The target is the bacterial signal transduction protein TRAP.

Target sequence: MYIVTNRIKMKKGFAEKFAPMFTKGGALQEMKGFIKVETWNIQDIEDNDELHVNMWWETLEDFEVWKNSDAFKQAHNRGDSSKDQGESPMLGSEIVVAKVETTTE

Starting binder: GTLNLNVYIFRGFGNPEPDVLLVADEEKGARIVEEEVEVERLSSKEPNLWRVRVKAVVEDKNGRRYPVDETLTVDVPPFGMKTVRVRVPVQ

Here is the predicted structure of the unmutated complex.
């Protein structure tokens, strides 16, 4: 069993605003090997927010199938040119992969 | 000055349909009192291309309410995000 975590730094106040969007129902919950997703609002940080989006997968292969299912889609940048592009609340992110070695019963 | 509605459009898990978060200029005392967001895929051949209609009512610090009805075309790749700042039509 594996945990894939996206550690997302955000502007202060945004972790709680984004968290529900990462746990909405959808196609992810029906994927082979998907176990659960959970968001962690990291505490004791003064200057920014940090949200950890944790996915549990039975195997890394199952995660890679899901991740790559969108890899072949074309991307077109057709944003509305009459709108000002806003500043992103995302400050950076990091993917961490861990194997679950032991757990309590 | 100006009052904005910030629109964050993202595909956090690469889901086909983007998620949309609206945030008013809270530092200026504004808040959203009503919102309705509609997303529509423009073409099956362009799976990252979406039409996003944002309907909202923004209330300023003085209690004045301004309707917003904006339609955006965005290209959001898997795991991607787009940020759009929509001007609130104040008098």
């Amino acid at each position: 069993m594996y945990i894939v975590t996206n550690r997302i730094k955000m502007k202060k106040g945004f972790a709680e605003k984004f968290a529900p969007m990462f746990t909405k129902g959808g196609a992810l919950q029906e994927m082979k090997g998907f176990i659960k997703v959970e968001t962690w609002n990291i505490q004791d940080i003064e200057d920014n927010d940090e949200l950890h989006v944790n996915m549990w997968w039975e195997t890394l292969e199952d995660f890679e199938v899901w991740k790559n299912s969108d890899a072949f889609k074309q991307a077109h940048n057709r944003g509305d040119s009459s709108k000002d592009q806003g500043e992103s609340p995302m400050l950076g992110s990091e993917i961490v992969v861990a194997k679950v070695e032991t757990t309590t019963e | 000055g100006t009052l904005n509605l910030n629109v964050y459009i993202f595909r956090g898990f690469g889901n086909p349909e983007p998620d949309v978060l609206l945030v008013a200029d809270e530092e200026k005392g504004a808040r959203i009192v009503e919102e309705e967001v509609e997303v529509e895929r423009l073409s099956s051949k362009e799976p990252n291309l979406w039409r996003v209609r944002v309907k909202a009512v923004v209330e300023d610090k003085n209690g004045r309410r301004y309707p917003v009805d904006e339609t955006l075309t965005v290209d959001v790749p898997p795991f991607g995000m787009k940020t759009v700042r929509v001007r609130v039509p104040v008098q």

Every structure here is computed, and the effect of each swap is judged from how a prediction model scores the interface, with nothing measured.

## Variant 1: F10->H and F13->Y

Binder F10, on the first strand, rests against target M21 and F22, while F13, in the following loop, lies among target F22, L28, V53 and W66. With both swapped, predicted binding is about the same, and the starting design remains the running best. H10 keeps the same partners, and Y13 adds target M55. Somewhat more polar rings appear able to cover this hydrophobic surface about as well.

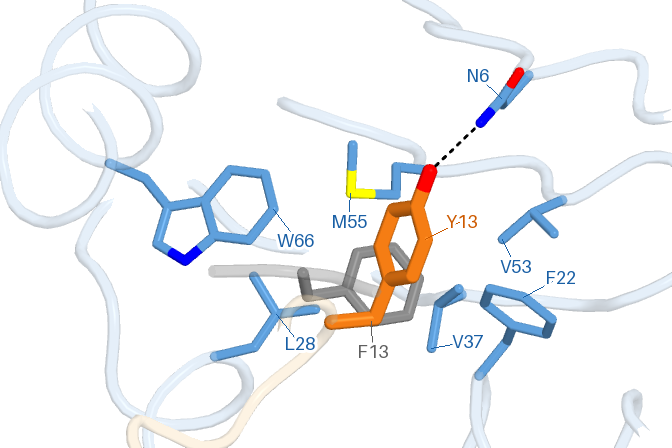
F13->Y, with the old side chain in gray, the new one in orange and target residues, including F22, L28, M55 and W66, in blue. Throughout, dashed lines are the polar contacts of just the one model drawn; only those that persist from model to model count as bonds in the text.

## Variant 2: F10->M and E26->Y

These swaps replace the binder ring beside target M21 and F22 and the loop glutamate that forms a salt bridge with target K17. The modelled interaction hardly changes, and neither is kept. M10 reaches the same residues, suggesting that an aromatic ring is optional there. Y26 only grazes target K12 and F14, but new contacts from binder D75 to target R78 and binder P78 to target A71 may offset the lost bridge.

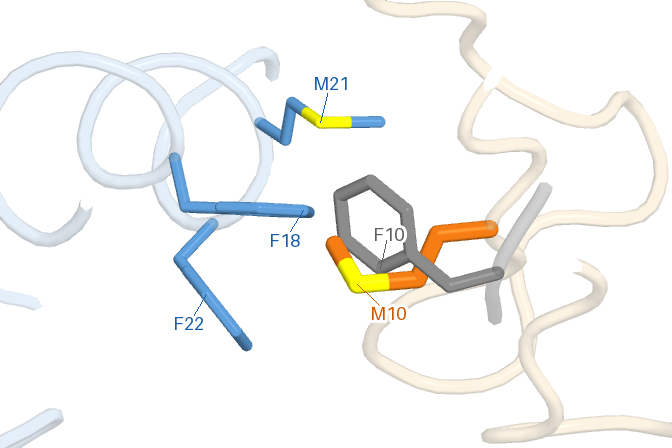
F10->M beside target F18, M21 and F22.

## Variant 3: R85->Q

Binder R85, on the last strand, makes only glancing contact with target D84. The variant is level with the running best by the score and is set aside. The glutamine brushes target Q85 and G86, and binder F13 gains a backbone hydrogen bond to target W66. In this pose, the arginine's charge seems to contribute little.

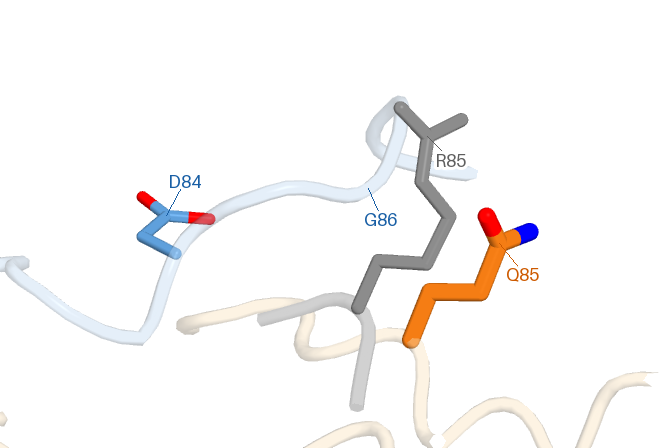
R85->Q near target D84 and G86.

## Variant 4: L21->I and K45->M

Binder L21, on the second strand, sits against target K17, F18 and M21, whereas the loop residue K45 has no lasting contact. The pair is predicted to bind about as tightly as the running best, which stands. I21 holds F18 and M21 but lets go of K17, M45 stays clear of the target, and binder P78 meets target Q74. Isoleucine probably preserves the hydrophobic contact that matters.

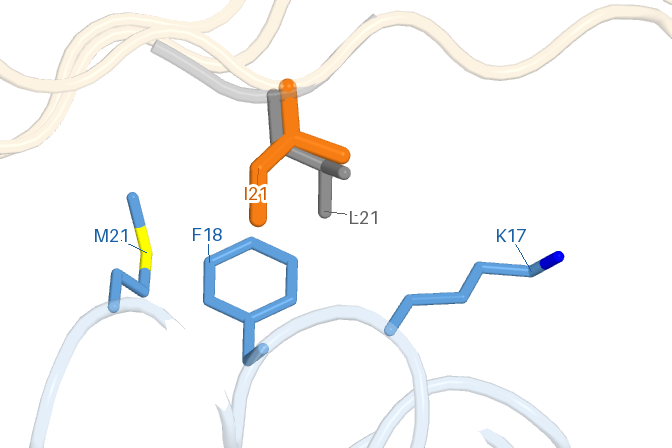
L21->I with target K17, F18 and M21.

## Variant 5: L21->I

Here the binder leucine facing target K17, F18 and M21 is changed on its own. Predicted binding is again essentially unchanged, so leucine stays. Isoleucine once more touches only F18 and M21, which indicates that either of these similarly sized aliphatic side chains will serve.

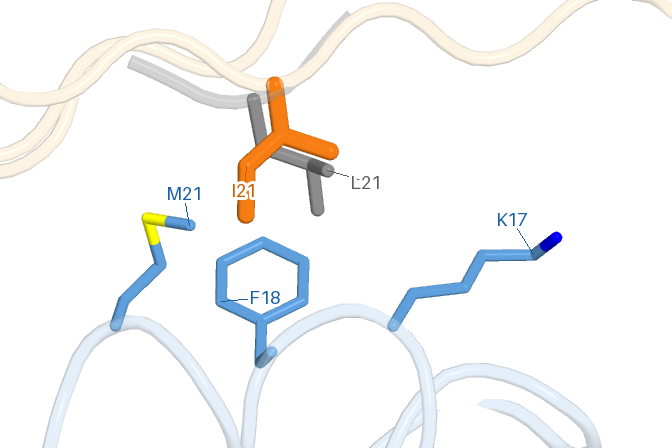
The lone L21->I swap against target K17, F18 and M21.

## Variant 6: D19->L and E26->I

Binder D19 lies against target M21 and forms a salt bridge with target K24, and binder E26 pairs with target K17. When both become hydrophobic, the modelled interaction gets weaker, and the variant is dropped. Its placement is too uncertain to read contacts from. Leaving both lysines without an acidic partner is a plausible cause, especially as variant 2 tolerates losing only the E26 bridge.

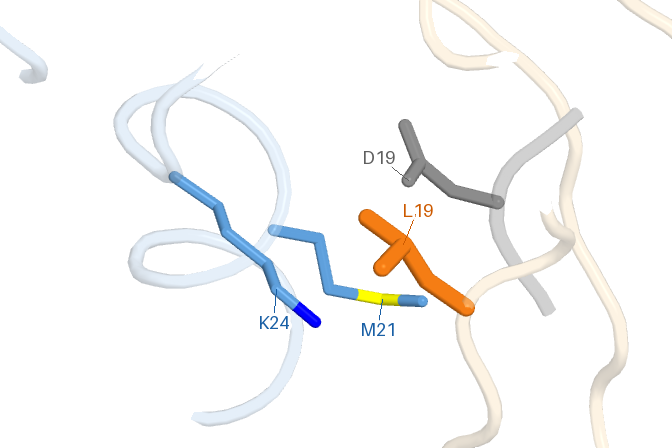
D19->L near target M21 and K24.

## Variant 7: L21->D and D75->M

Binder L21 covers target K17, F18 and M21, while D75, on the fifth strand, has no regular partner on the target. This variant is a far poorer predicted binder and is discarded. No reliable bound arrangement emerges. Burying a carboxylate against phenylalanine and methionine would be costly, though the swap at position 75 could share the blame.

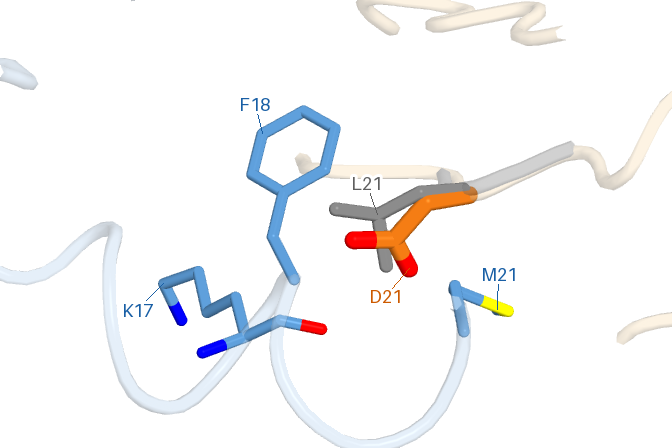
L21->D, with the variant laid onto the earlier design's pose, beside target K17, F18 and M21.

## Variant 8: R11->I and L21->Q

Binder R11, on the first strand, makes no consistent target contact, and L21 is the leucine against target K17, F18 and M21. Predicted binding is much weaker, leaving the running best in place. The model cannot dock this variant with confidence. Even an uncharged polar group may suit the patch at F18 poorly, although an effect of I11 on the binder's fold cannot be excluded.

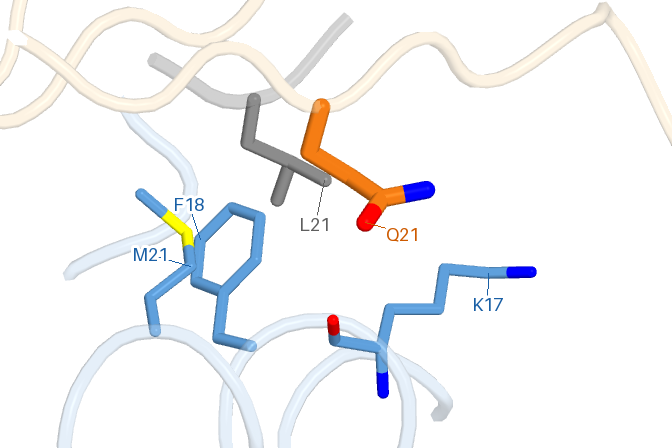
L21->Q facing target K17, F18 and M21.

## Variant 9: M81->L

Binder M81, on the last strand, nestles among target F18, P89 and M90. With leucine there, the design is predicted to bind more tightly and becomes the running best. L81 has the same neighbours, so the contacts alone do not explain the gain. A compact, less flexible side chain may simply fit this hydrophobic recess better.

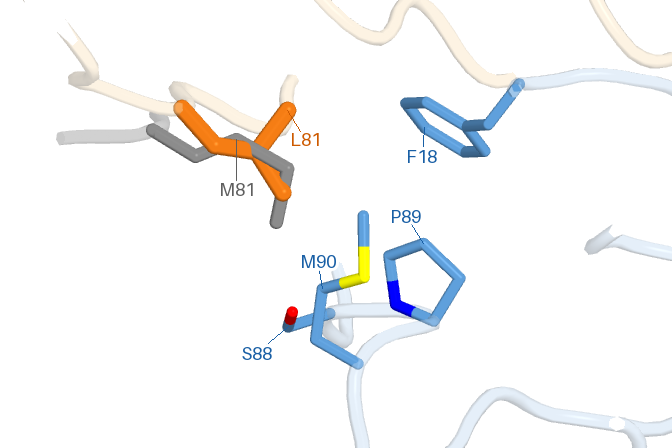
M81->L among target F18, S88, P89 and M90.

## Variant 10: L21->R and D75->T

In the running best, binder L21 touches target K17 and F18, and binder D75 skims the target from H76 to G79. The variant is inferior by the score and is not kept. R21 hydrogen-bonds to the backbone of target K17, while T75 meets target N77 and hydrogen-bonds with R78 and D80. Binder G14, N48 and T73 also gain hydrogen bonds. These additions apparently fail to compensate, perhaps because the hydrophobic contact with F18 is gone.

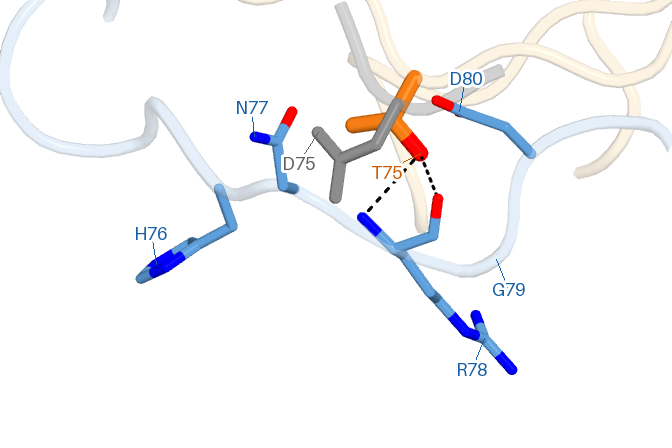
D75->T along target H76, N77, R78, G79 and D80.

## Variant 11: L21->W and L49->H

Binder L21 leans on target K17 and F18, and L49, on the fourth strand, just reaches target R78. The modelled interaction becomes far weaker, and both swaps are dropped. There is no trustworthy pose to inspect. Tryptophan is hydrophobic but may be too bulky for the leucine's place, and H49 could also contribute.

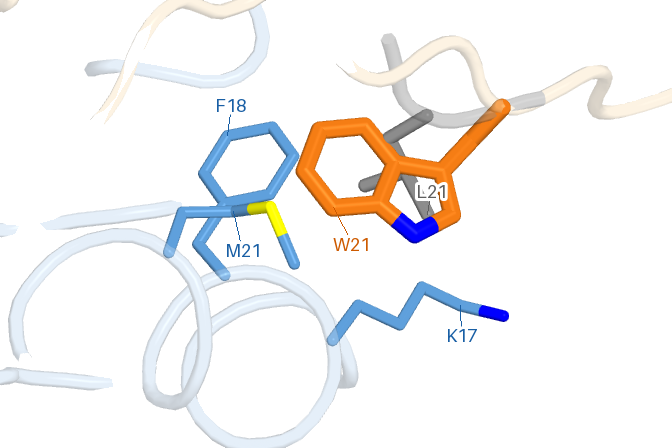
L21->W next to target K17, F18 and M21.

## Variant 12: L21->Y and T83->Q

Alongside the binder leucine at target K17 and F18, this variant changes T83, which lies against target G86 and E87 and shares a backbone hydrogen bond with G86. It is predicted to bind more weakly, so the running best holds. The docking is again uncertain. A large ring may crowd position 21, or glutamine, which favors strands less than threonine does, may disturb the backbone pairing.

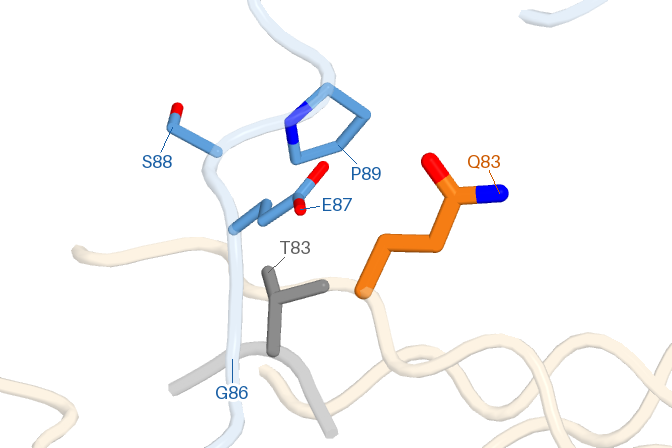
T83->Q beside target G86, E87, S88 and P89.

## Variant 13: L81->F

Binder L81 occupies the recess formed by target F18, P89 and M90. Phenylalanine makes a poorer predicted binder, and leucine is retained. The ring touches the same residues, so no lost contact accounts for the decline. With leucine ahead of both methionine and phenylalanine, shape seems to matter more here than hydrophobic bulk.

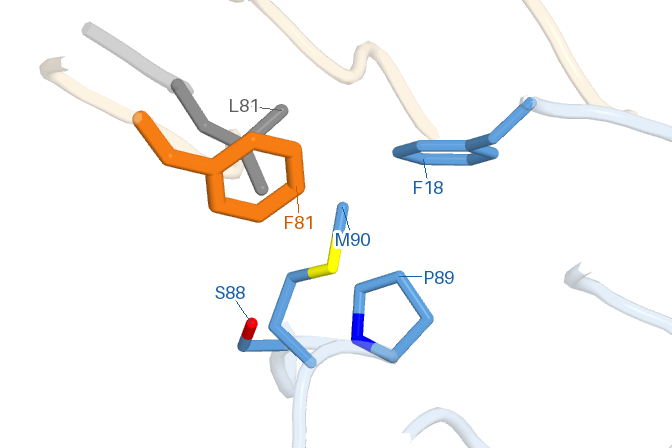
L81->F among target F18, S88, P89 and M90.

## Variant 14: G14->M and R87->H

The binder's loop residue G14 lightly touches target A27 and D70, while R87, on the last strand, has no persistent contact. Predicted binding stays about level, and neither swap is carried forward. The binder shifts, M14 settles against target K24, and binder D75 forms a salt bridge with target R78. H87 remains out of contact. The new arrangement looks like an even trade for the old.

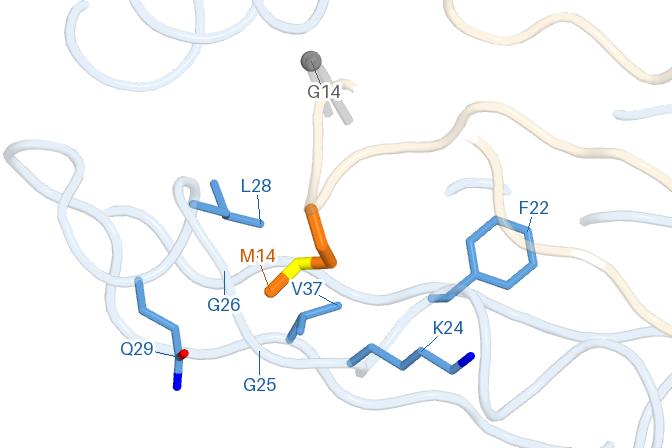
G14->M, with the old binder laid onto the new pose, near target F22, K24, G25 and L28.

## Variant 15: F13->N

Binder F13 spreads across target F22, L28, V53, M55 and W66. With asparagine in its place, predicted binding is stronger, making this the running best. N13 stays against F22 and L28 and hydrogen-bonds to the backbone of target F22 and K24. Binder N15 gains a hydrogen bond to the backbone of target A27, binder F10 reaches target F18, and binder D75 meets target R78. A small amide that engages exposed backbone probably seats this loop better than a large ring does.

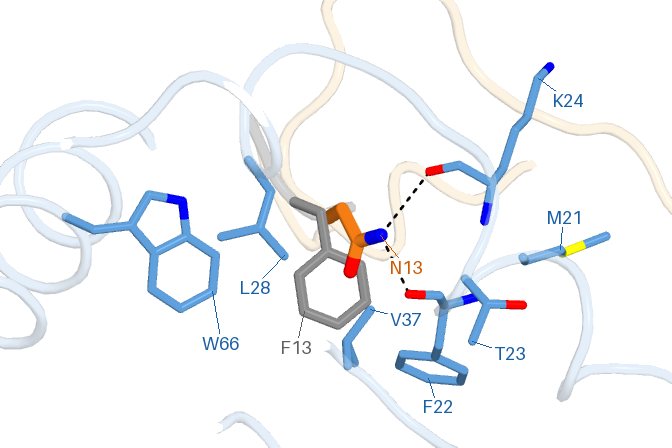
F13->N with target F22, K24, L28 and W66.

## Variant 16: G12->A and R85->Q

Binder G12 is only loosely in touch with target M21 and F22. Binder R85 now rests against target D84, with both a salt bridge and a backbone hydrogen bond. The double swap is superior by the score and becomes the running best.

The pose shifts, and A12 fits against M21 and F22, while binder Q85 merely brushes target Q85. Binder P78 and F79 gain target A71 and F72, respectively, and binder N15, L21 and D75 lose contacts with target G25, M21 and R78. Alanine may fill a gap and steady the loop. R85->Q alone is neutral in variant 3, but its surroundings differ there, so neither swap can take sole credit.

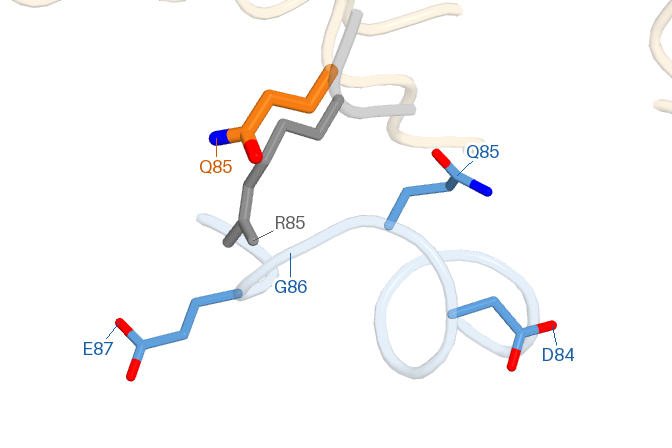
R85->Q near target D84, Q85, G86 and E87.

## Variant 17: D19->N and T83->K

Binder D19 touches target M21 and forms the salt bridge with target K24, and binder T83 now lies against target S82. The variant is predicted to bind far more weakly and is discarded. N19 keeps M21 but loses K24, and K83 only skirts the target loop from D84 to E87. Binder N15 gains a hydrogen bond to the backbone of target L28, but binder N13 and F79 lose their packing against target F22 and W66. The missing charge pair, a poorly fitting lysine or both may loosen the interface.

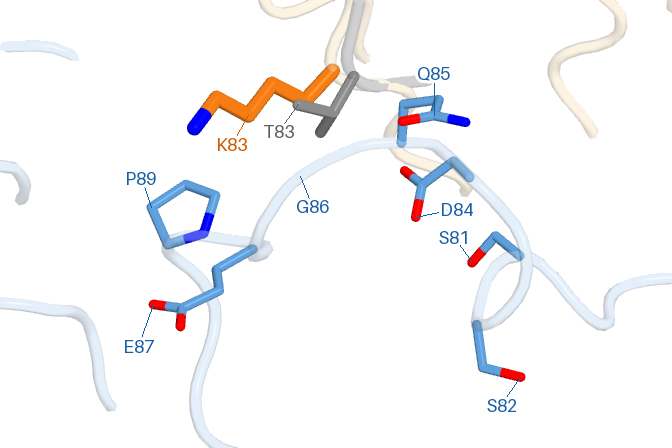
T83->K along target S82, D84, Q85, G86 and E87.

## Variant 18: P77->Y and K82->R

The binder's loop residue P77 grazes target Q74, and K82, on the last strand, contacts target S81. The modelled interaction gets stronger, and both swaps enter the running best. Y77 lies against target R78, while R82 sits loosely near target D80 and D84. Binder T83 gains hydrogen bonds involving the backbone at target D84 and Q85, and binder D19 keeps its salt bridge to target K24 despite less packing. Tyrosine pairs well with arginine, and firmer backbone pairing may also help, but the swaps' contributions cannot be separated.

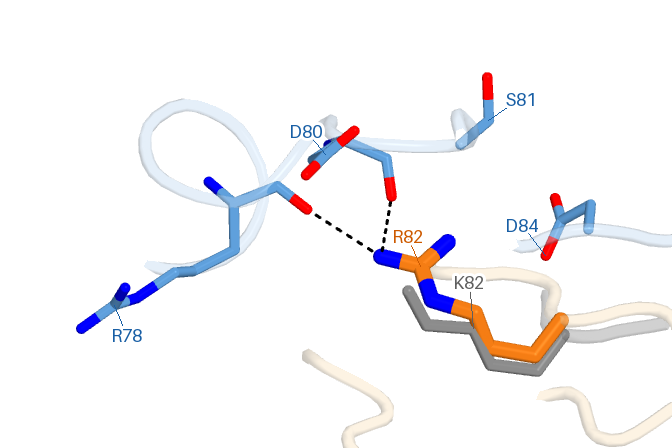
K82->R near target R78, D80, S81 and D84.

## The final design

The best design overall is variant 18, which carries G12->A, F13->N, P77->Y, M81->L, K82->R and R85->Q. Its predicted binding is far stronger than the starting design's, and its interface is modelled with confidence.

Final binder: GTLNLNVYIFRANGNPEPDVLLVADEEKGARIVEEEVEVERLSSKEPNLWRVRVKAVVEDKNGRRYPVDETLTVDVYPFGLRTVQVRVPVQ

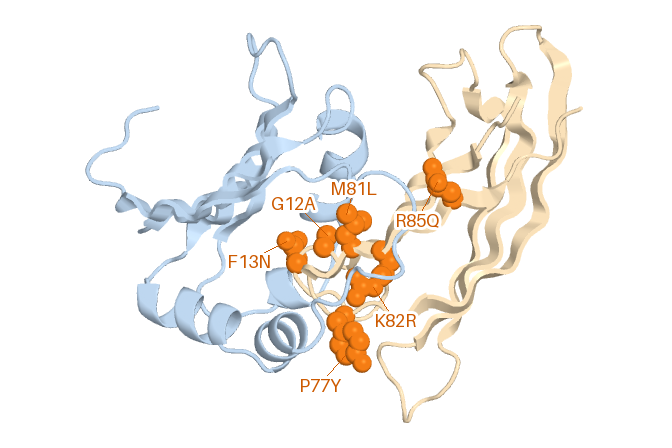
The whole final complex, with the target in pale blue, the binder in pale orange and side chains that differ from the start as orange spheres.

## What the target wants

The predictions favor closely fitted hydrophobic cover over target F14, F18, M21, F22, P89 and M90, supplied by binder Y8, F10, A12, L21, V23 and L81. Position 81 does best with leucine, and position 21 accepts leucine or isoleucine. Position 10 appears more forgiving, tolerating histidine or methionine. At position 13, asparagine bonding to the target backbone is preferred over phenylalanine.

Around this core, the favored design keeps acidic D19 and E26 opposite target K24 and K17, with E26 seemingly the more dispensable. Binder Y77, P78 and F79 cover target R78, A71, W66 and F72, and binder T83 pairs with the target backbone at Q85.

The predictions argue against phenylalanine at position 81. They also disfavor charged, polar or bulky aromatic residues at position 21, loss of the charge at 19, and long polar side chains at 83, although each of these comes with a second swap. Extra contacts alone do not ensure stronger predicted binding, and the modelled interface rewards a good fit more than a larger side chain.